Recognition of a Myb-like domain by a nanobody

The target was a Myb-like domain-containing protein from Pentapetalae, or possibly one domain of it: MTKVWFSTYPAIPQLRRKKLPWTREEEEKLKEGFQMYSSLNEKSIPWKNILDYGESVFQKGRTPMDLKDKWRNICKGSLKL

The starting binder was a nanobody (VHH): QVQLVESGGGSVQPGESLRLSCQASGRDSDVIYMAWYRQAPGKQRELVARIDAFGSTTYGDSAWGRFTISRDNTRNTVYLQMTSLNVEDTAVYYCNGRFLGPGPDSRVYDYWGRGTQVTVSS

A model of the two together, with the target as the first chain:
Amino acid sequence: MTKVWFSTYPAIPQLRRKKLPWTREEEEKLKEGFQMYSSLNEKSIPWKNILDYGESVFQKGRTPMDLKDKWRNICKGSLKL
Amino acid sequence: QVQLVESGGGSVQPGESLRLSCQASGRDSDVIYMAWYRQAPGKQRELVARIDAFGSTTYGDSAWGRFTISRDNTRNTVYLQMTSLNVEDTAVYYCNGRFLGPGPDSRVYDYWGRGTQVTVSS
């Protein structure tokens, strides 16, 4: 979907490959969705289901990979191997 | 590959306390959660306590107000502080961990320790 950009509020000048900063509300929704869905599949984390769960909160243009990357960043201060 | 090693089990009298430890080691894995399970003779393995990557905790019915799970990230260690122990707490206690692998496929892995015996008897 390279030619379609969602209108964000607030209006931030966009670079086509830059990600918008994560808000606290998005981070909390990610954590909530992760807890709800992380055990749904024994072999993998269903990032798409988590994205859909929080669609009203996640900024448009977030992808499953964006959620995975953010989750890893949030977890850097937790038990790390 | 992740390894989980439990310690701190032993024999105690009713009313006493024990602290179990589970040290995680390995490479290239992010913790999803760590948990303690227990299995008494003739019973099914049951959840005792779980702590996720965000520090959120969940307790099984057997732990009501007596047990506390906690985490020390500097030592890659999760603890189970058990107080007011009774004979019904006699079991093998297992550390369990669920980890997100390093690959792009979001694959997860479950690991179990070998268990540590807790015996409560007068």

Residues are numbered sequentially along each chain, not by an antibody scheme. The site on the target comprised two helical stretches, one bearing L30, K31, F34 and Q35 and the other K68, W71, R72, I74 and C75, together with the S39–I45 loop and the G77–L81 tail. All structures and binding outcomes described here came from computation, not experiment.

1. The first mutant was F54P/S106K. Binder F54, in CDR2, had rested against target K31, F34, W71, I74 and C75, while S106, in CDR3, had hydrogen-bonded to target W47 and the I45 backbone. If these edits were made, binding would probably be compromised, so the starting design remained the current lead. The mutant could not be placed reliably on the target. Either the lost aromatic ring or the added positive charge near target K68 could have been responsible.

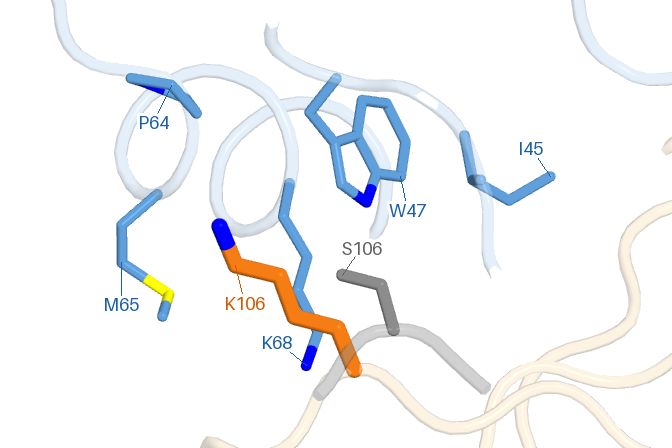
The S106K edit, with the old side chain in gray, the new one in orange, and target I45, W47, P64, M65 and K68 in blue. The close-ups each come from a single predicted structure, whose polar contacts are dashed; the text goes by what most predictions agree on, which may be fewer bonds.

2. A53S/L100E altered A53 in CDR2, which had only grazed target W71, C75 and S78, and L100 in CDR3, which had lain against target W71 and R72. Predicted binding after these edits was far better than that of the current lead, and both were carried forward. S53 hydrogen-bonded to target W71, while E100 kept the W71 contact and formed salt bridges with target K68 and R72. Nearby contacts also shifted, with binder Y33 reaching target S39 and binder D52 reaching target F34. Charge pairing and the new hydrogen bond were both plausible contributors, but neither edit was tested alone.

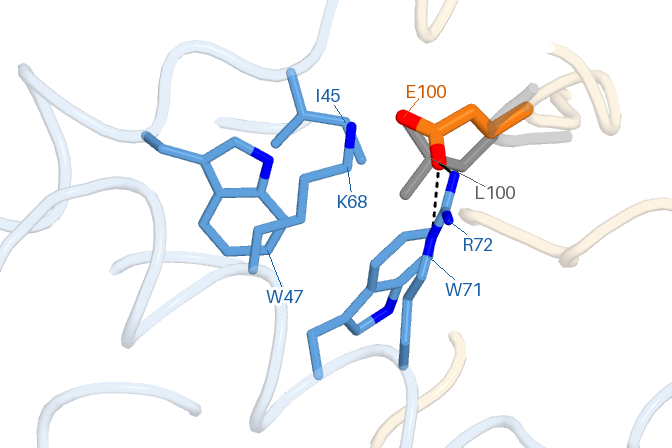
The L100E edit with target I45, W47, K68, W71 and R72.

3. D30M replaced a CDR1 aspartate that had touched target W71 and formed a salt bridge with target R72. Computed binding worsened, and the edit was dropped. The methionine lay along target W71, R72, C75 and K80, but this wider contact apparently did not repay the loss of a polar group among basic neighbors.

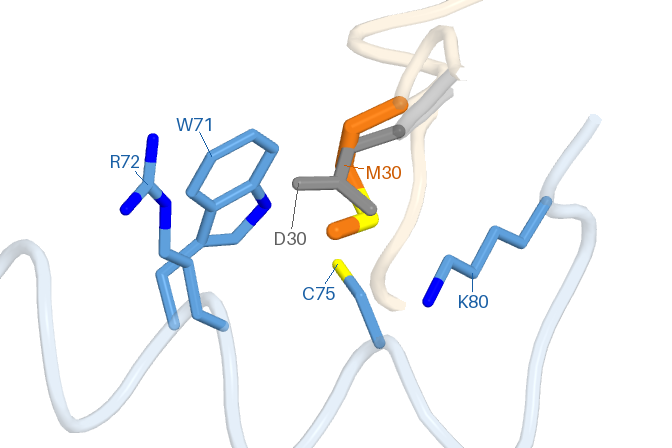
The D30M edit with target W71, R72, C75 and K80.

4. V31T changed a CDR1 valine that had contacted target L79. In the calculations, the edit appeared to be neutral, and it was not kept. Threonine preserved the contact and added a hydrogen bond to the L79 backbone. The two side chains are similar in size, and the new bond may only have offset the cost of stripping water from the hydroxyl.

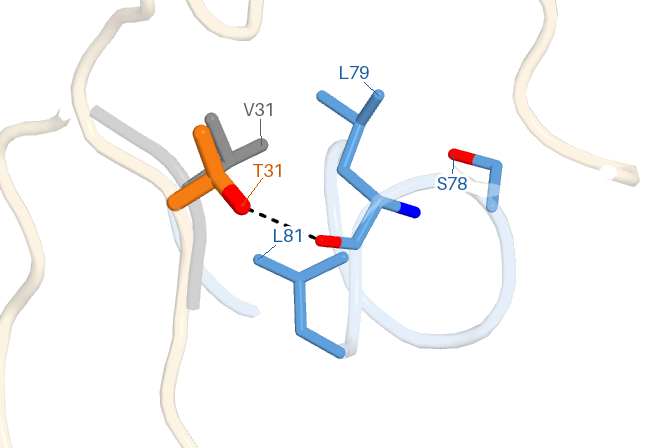
The V31T edit beside target S78, L79 and L81.

5. G26H put a side chain on a CDR1 glycine that had just brushed target L81. What the edit did was reduce predicted binding, and the current lead stood. Histidine found no lasting partner, and binder N76 lost its contact with target L79. The loop may have depended on the conformational freedom of glycine.

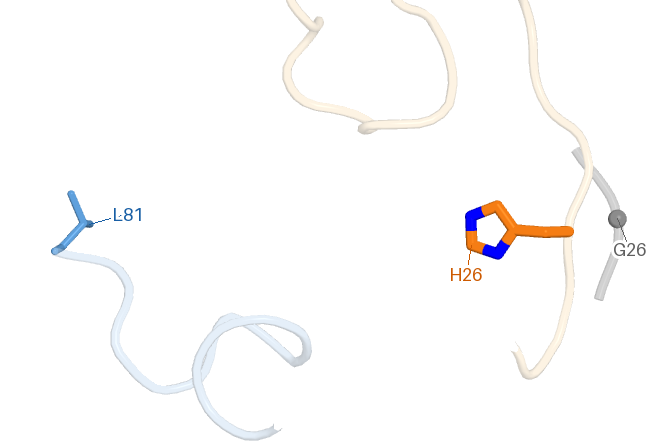
The G26H edit and target L81.

6. F54S removed the CDR2 ring that now sat among target L30, K31, F34, W71 and I74. When introduced into the binder, it severely impaired modelled binding and was discarded. No dependable bound arrangement emerged. A small polar side chain presumably could not cover this largely hydrophobic surface between the helices.

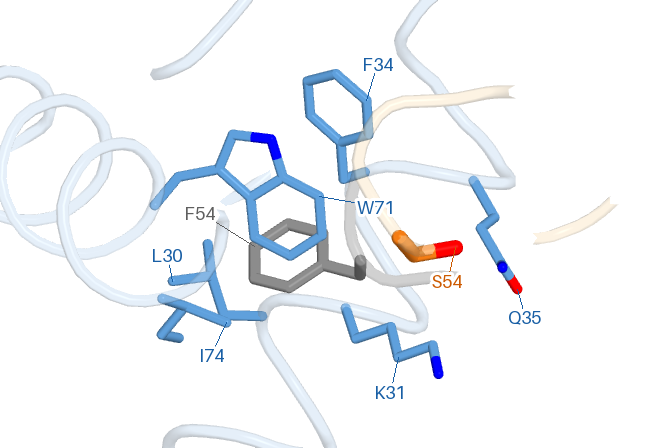
The F54S edit with target L30, K31, F34, Q35, W71 and I74.

7. S106D edited the CDR3 serine, which in the current lead hydrogen-bonded to target K68. If this edit were made, binding would probably be improved, and the mutant became the current lead. The aspartate formed a salt bridge with K68, and binder S53 gained contact with target C75. A negative charge likely suited this basic patch better than a neutral hydroxyl, which was also consistent with the result for F54P/S106K.

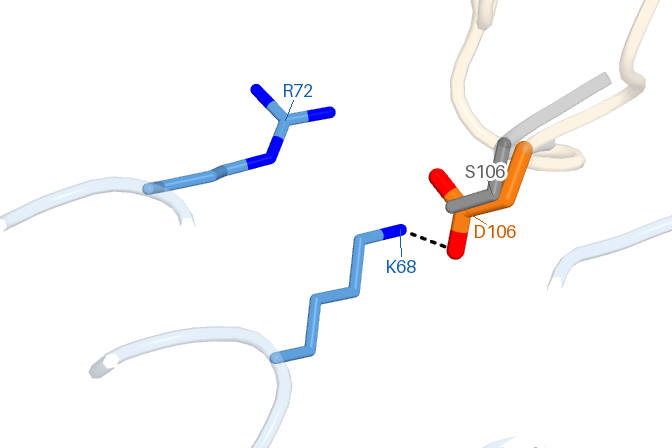
The S106D edit with target K68 and R72.

8. V31L lengthened the CDR1 side chain that lay against target L79. Predicted binding after this edit was better than that of the current lead, so it too was carried forward. L31 retained the contact and added a main-chain hydrogen bond with L79. Binder F99 also reached target L79, although binder M34 lost touch with it and binder D30 left target W71. Since threonine had made no appreciable difference here, the extra hydrophobic bulk may have seated the target's tail more favorably.

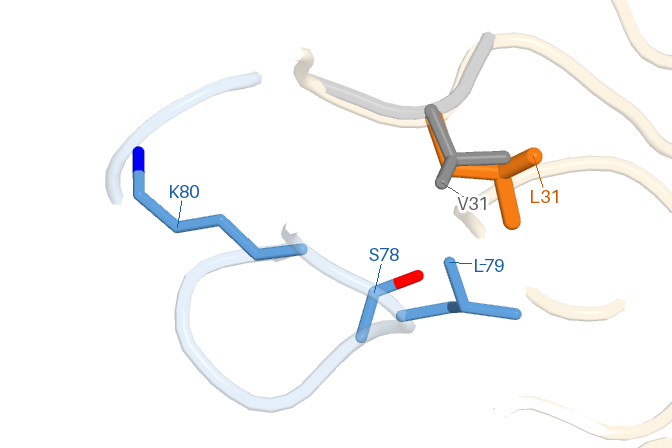
The V31L edit beside target S78, L79 and K80.

9. R50L replaced a CDR2 arginine that had made only glancing contact with target S39. Computed binding worsened sharply, and the edit was rejected. Leucine made no persistent contact with the target. The contacts did not explain so large a loss, although the arginine might have supported the shape of the binder's own loops.

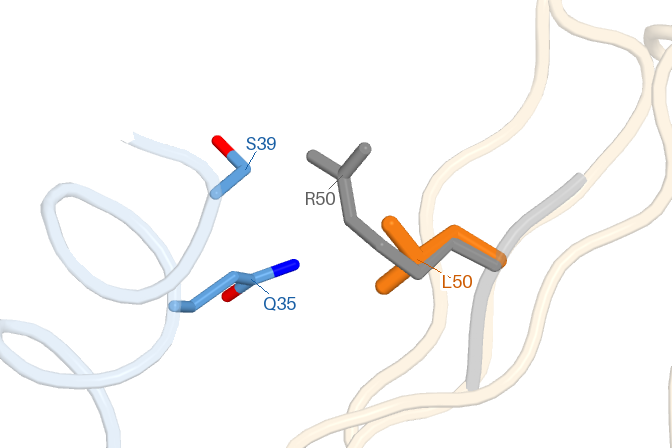
The R50L edit with target Q35 and S39.

10. D30Q changed the CDR1 aspartate, whose salt bridge was by now with target K80. The edit appeared to be neutral in the predictions, and D30 was retained. Glutamine touched target W71 and hydrogen-bonded to target S78 and the C75 backbone. These bonds, which methionine had not supplied, may have compensated for the lost charge, although D30M had been tested in an earlier lead.

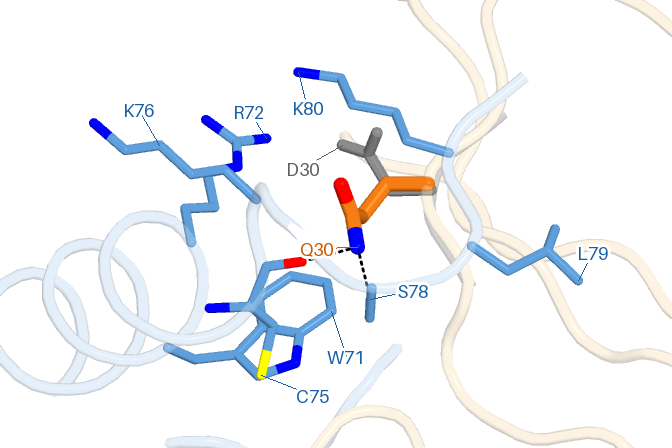
The D30Q edit with target residues including W71, C75, S78 and K80.

11. R98S shortened a CDR3 arginine that had hydrogen-bonded to the backbone of target L40. Its effect was to reduce predicted binding greatly, and it was not kept. Serine had no stable hold on the target, and contacts were also lost between binder Y33 and target S38 and between binder R71 and target L79. The long arginine probably tethered the target's loop across a gap that serine could not span.

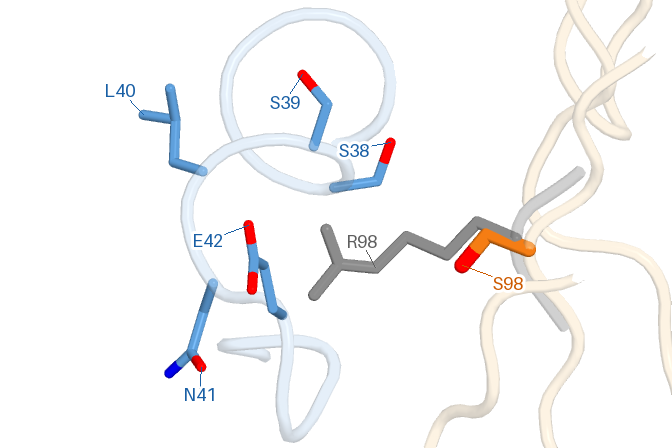
The R98S edit with target S38, S39, L40, N41 and E42.

12. D28F replaced a CDR1 aspartate that had shared a main-chain hydrogen bond with target L81. When introduced, it had no appreciable effect on modelled binding, and the current lead was unchanged. Phenylalanine made no steady target contact, and binder V2, S29 and D30 lost interactions with the target's tail. Gains elsewhere, including contacts of binder D30 and I32 with target W71, may have balanced these losses.

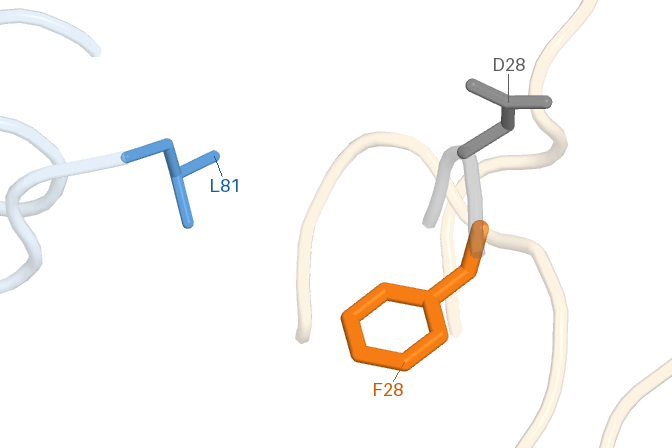
The D28F edit and target L81.

13. F54I substituted a branched aliphatic side chain for the CDR2 ring, which had contacted target L30, K31, F34, W71, I74 and C75. If this edit were made, binding would probably be badly compromised, so F54 stayed. Isoleucine still touched target K31, W71 and C75 but missed L30, F34 and I74, and binder R71 and N73 lost contacts with the tail. Hydrophobicity alone seemed insufficient: as with serine, the breadth of the ring was missing.

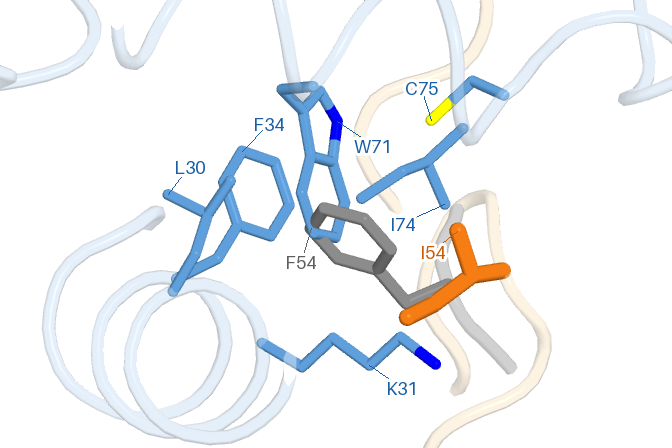
The F54I edit with target L30, K31, F34, W71, I74 and C75.

14. S29T/R98D altered S29 in CDR1, whose main chain had hydrogen-bonded with that of target L81, and R98 in CDR3, the partner of the target L40 backbone. Predicted binding after these edits was far worse than that of the current lead, and neither was kept. The bound position was too uncertain to assign contacts. Given R98S, loss of the arginine was the likelier cause, perhaps aggravated by an acid near target E42, but S29T could not be excluded.

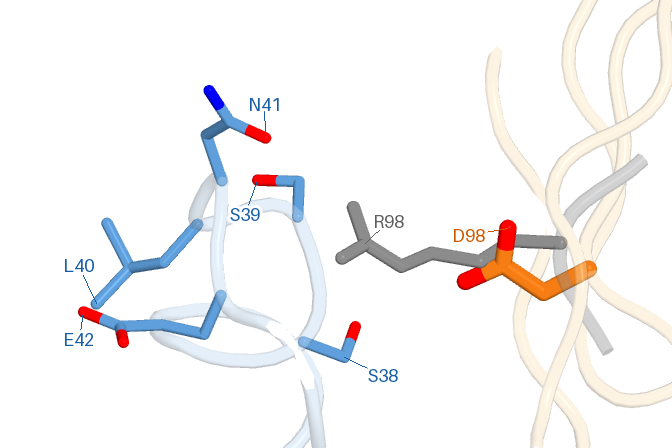
The R98D edit, with the mutant laid onto the earlier design's pose, beside target S38, S39, L40, N41 and E42.

15. S56T added a methyl group to a CDR2 serine that had rested on target Q35. Computed binding held about level, and the edit was not adopted. Threonine touched the same residue, which suggested that the methyl group was accommodated but added little.

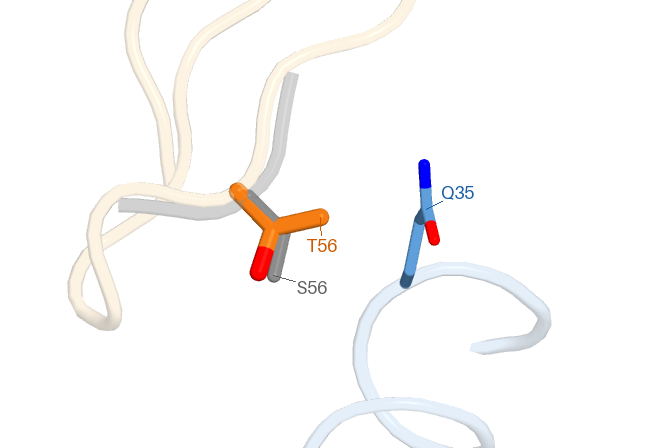
The S56T edit and target Q35.

16. T57N changed the next CDR2 residue, whose backbone had hydrogen-bonded to target Q35. By the calculations, the edit appeared to leave binding much as it was, and T57 remained. Asparagine preserved the bond, probably because a main-chain interaction depended little on the side chain.

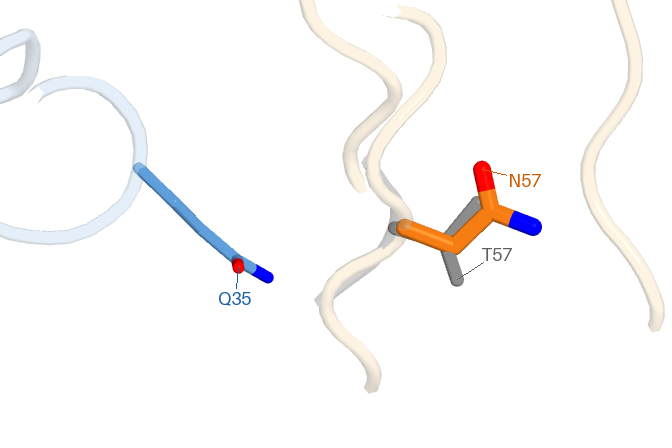
The T57N edit and target Q35.

The best design overall was mutant 8, which carried V31L/A53S/L100E/S106D. It was predicted to bind far better than the starting nanobody, and its interface was modelled with confidence.

Its sequence was: QVQLVESGGGSVQPGESLRLSCQASGRDSDLIYMAWYRQAPGKQRELVARIDSFGSTTYGDSAWGRFTISRDNTRNTVYLQMTSLNVEDTAVYYCNGRFEGPGPDDRVYDYWGRGTQVTVSS

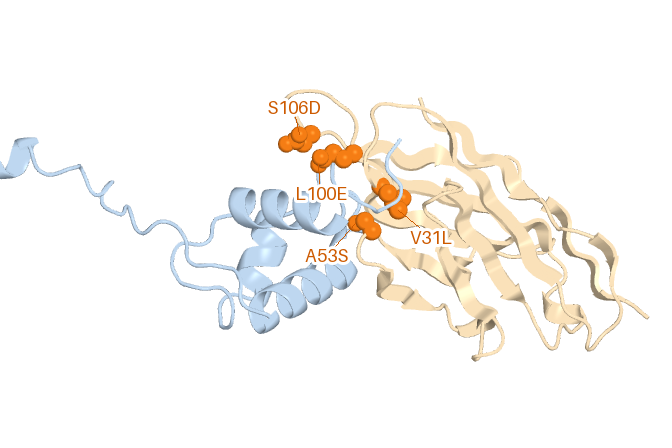
The final complex, with the target in pale blue, the binder in pale orange, and the side chains that differ from the start as orange spheres.

Against this target, the predictions favored a broad aromatic ring at binder position 54, lying between the helices beside target F34 and W71. They favored acidic side chains at binder positions 100 and 106, both of which ultimately paired with target K68 and R72, and a small hydrogen-bonding residue at 53 next to target W71, although the contributions of S53 and E100 were never separated. The target's tail was best served by leucine at binder position 31 against target L79, accompanied by binder F99 and framework residues such as N73 and N76. Arginine was preferred at binder position 98, where it reached the backbone of the target's loop, and at 50, for reasons the contacts did not reveal.

The predictions argued against a smaller side chain at binder position 54, even a hydrophobic one, against removing either arginine, and against histidine in place of G26. Position 30 tolerated polar glutamine but not methionine, while the edits tried at 28, 56 and 57 made little difference.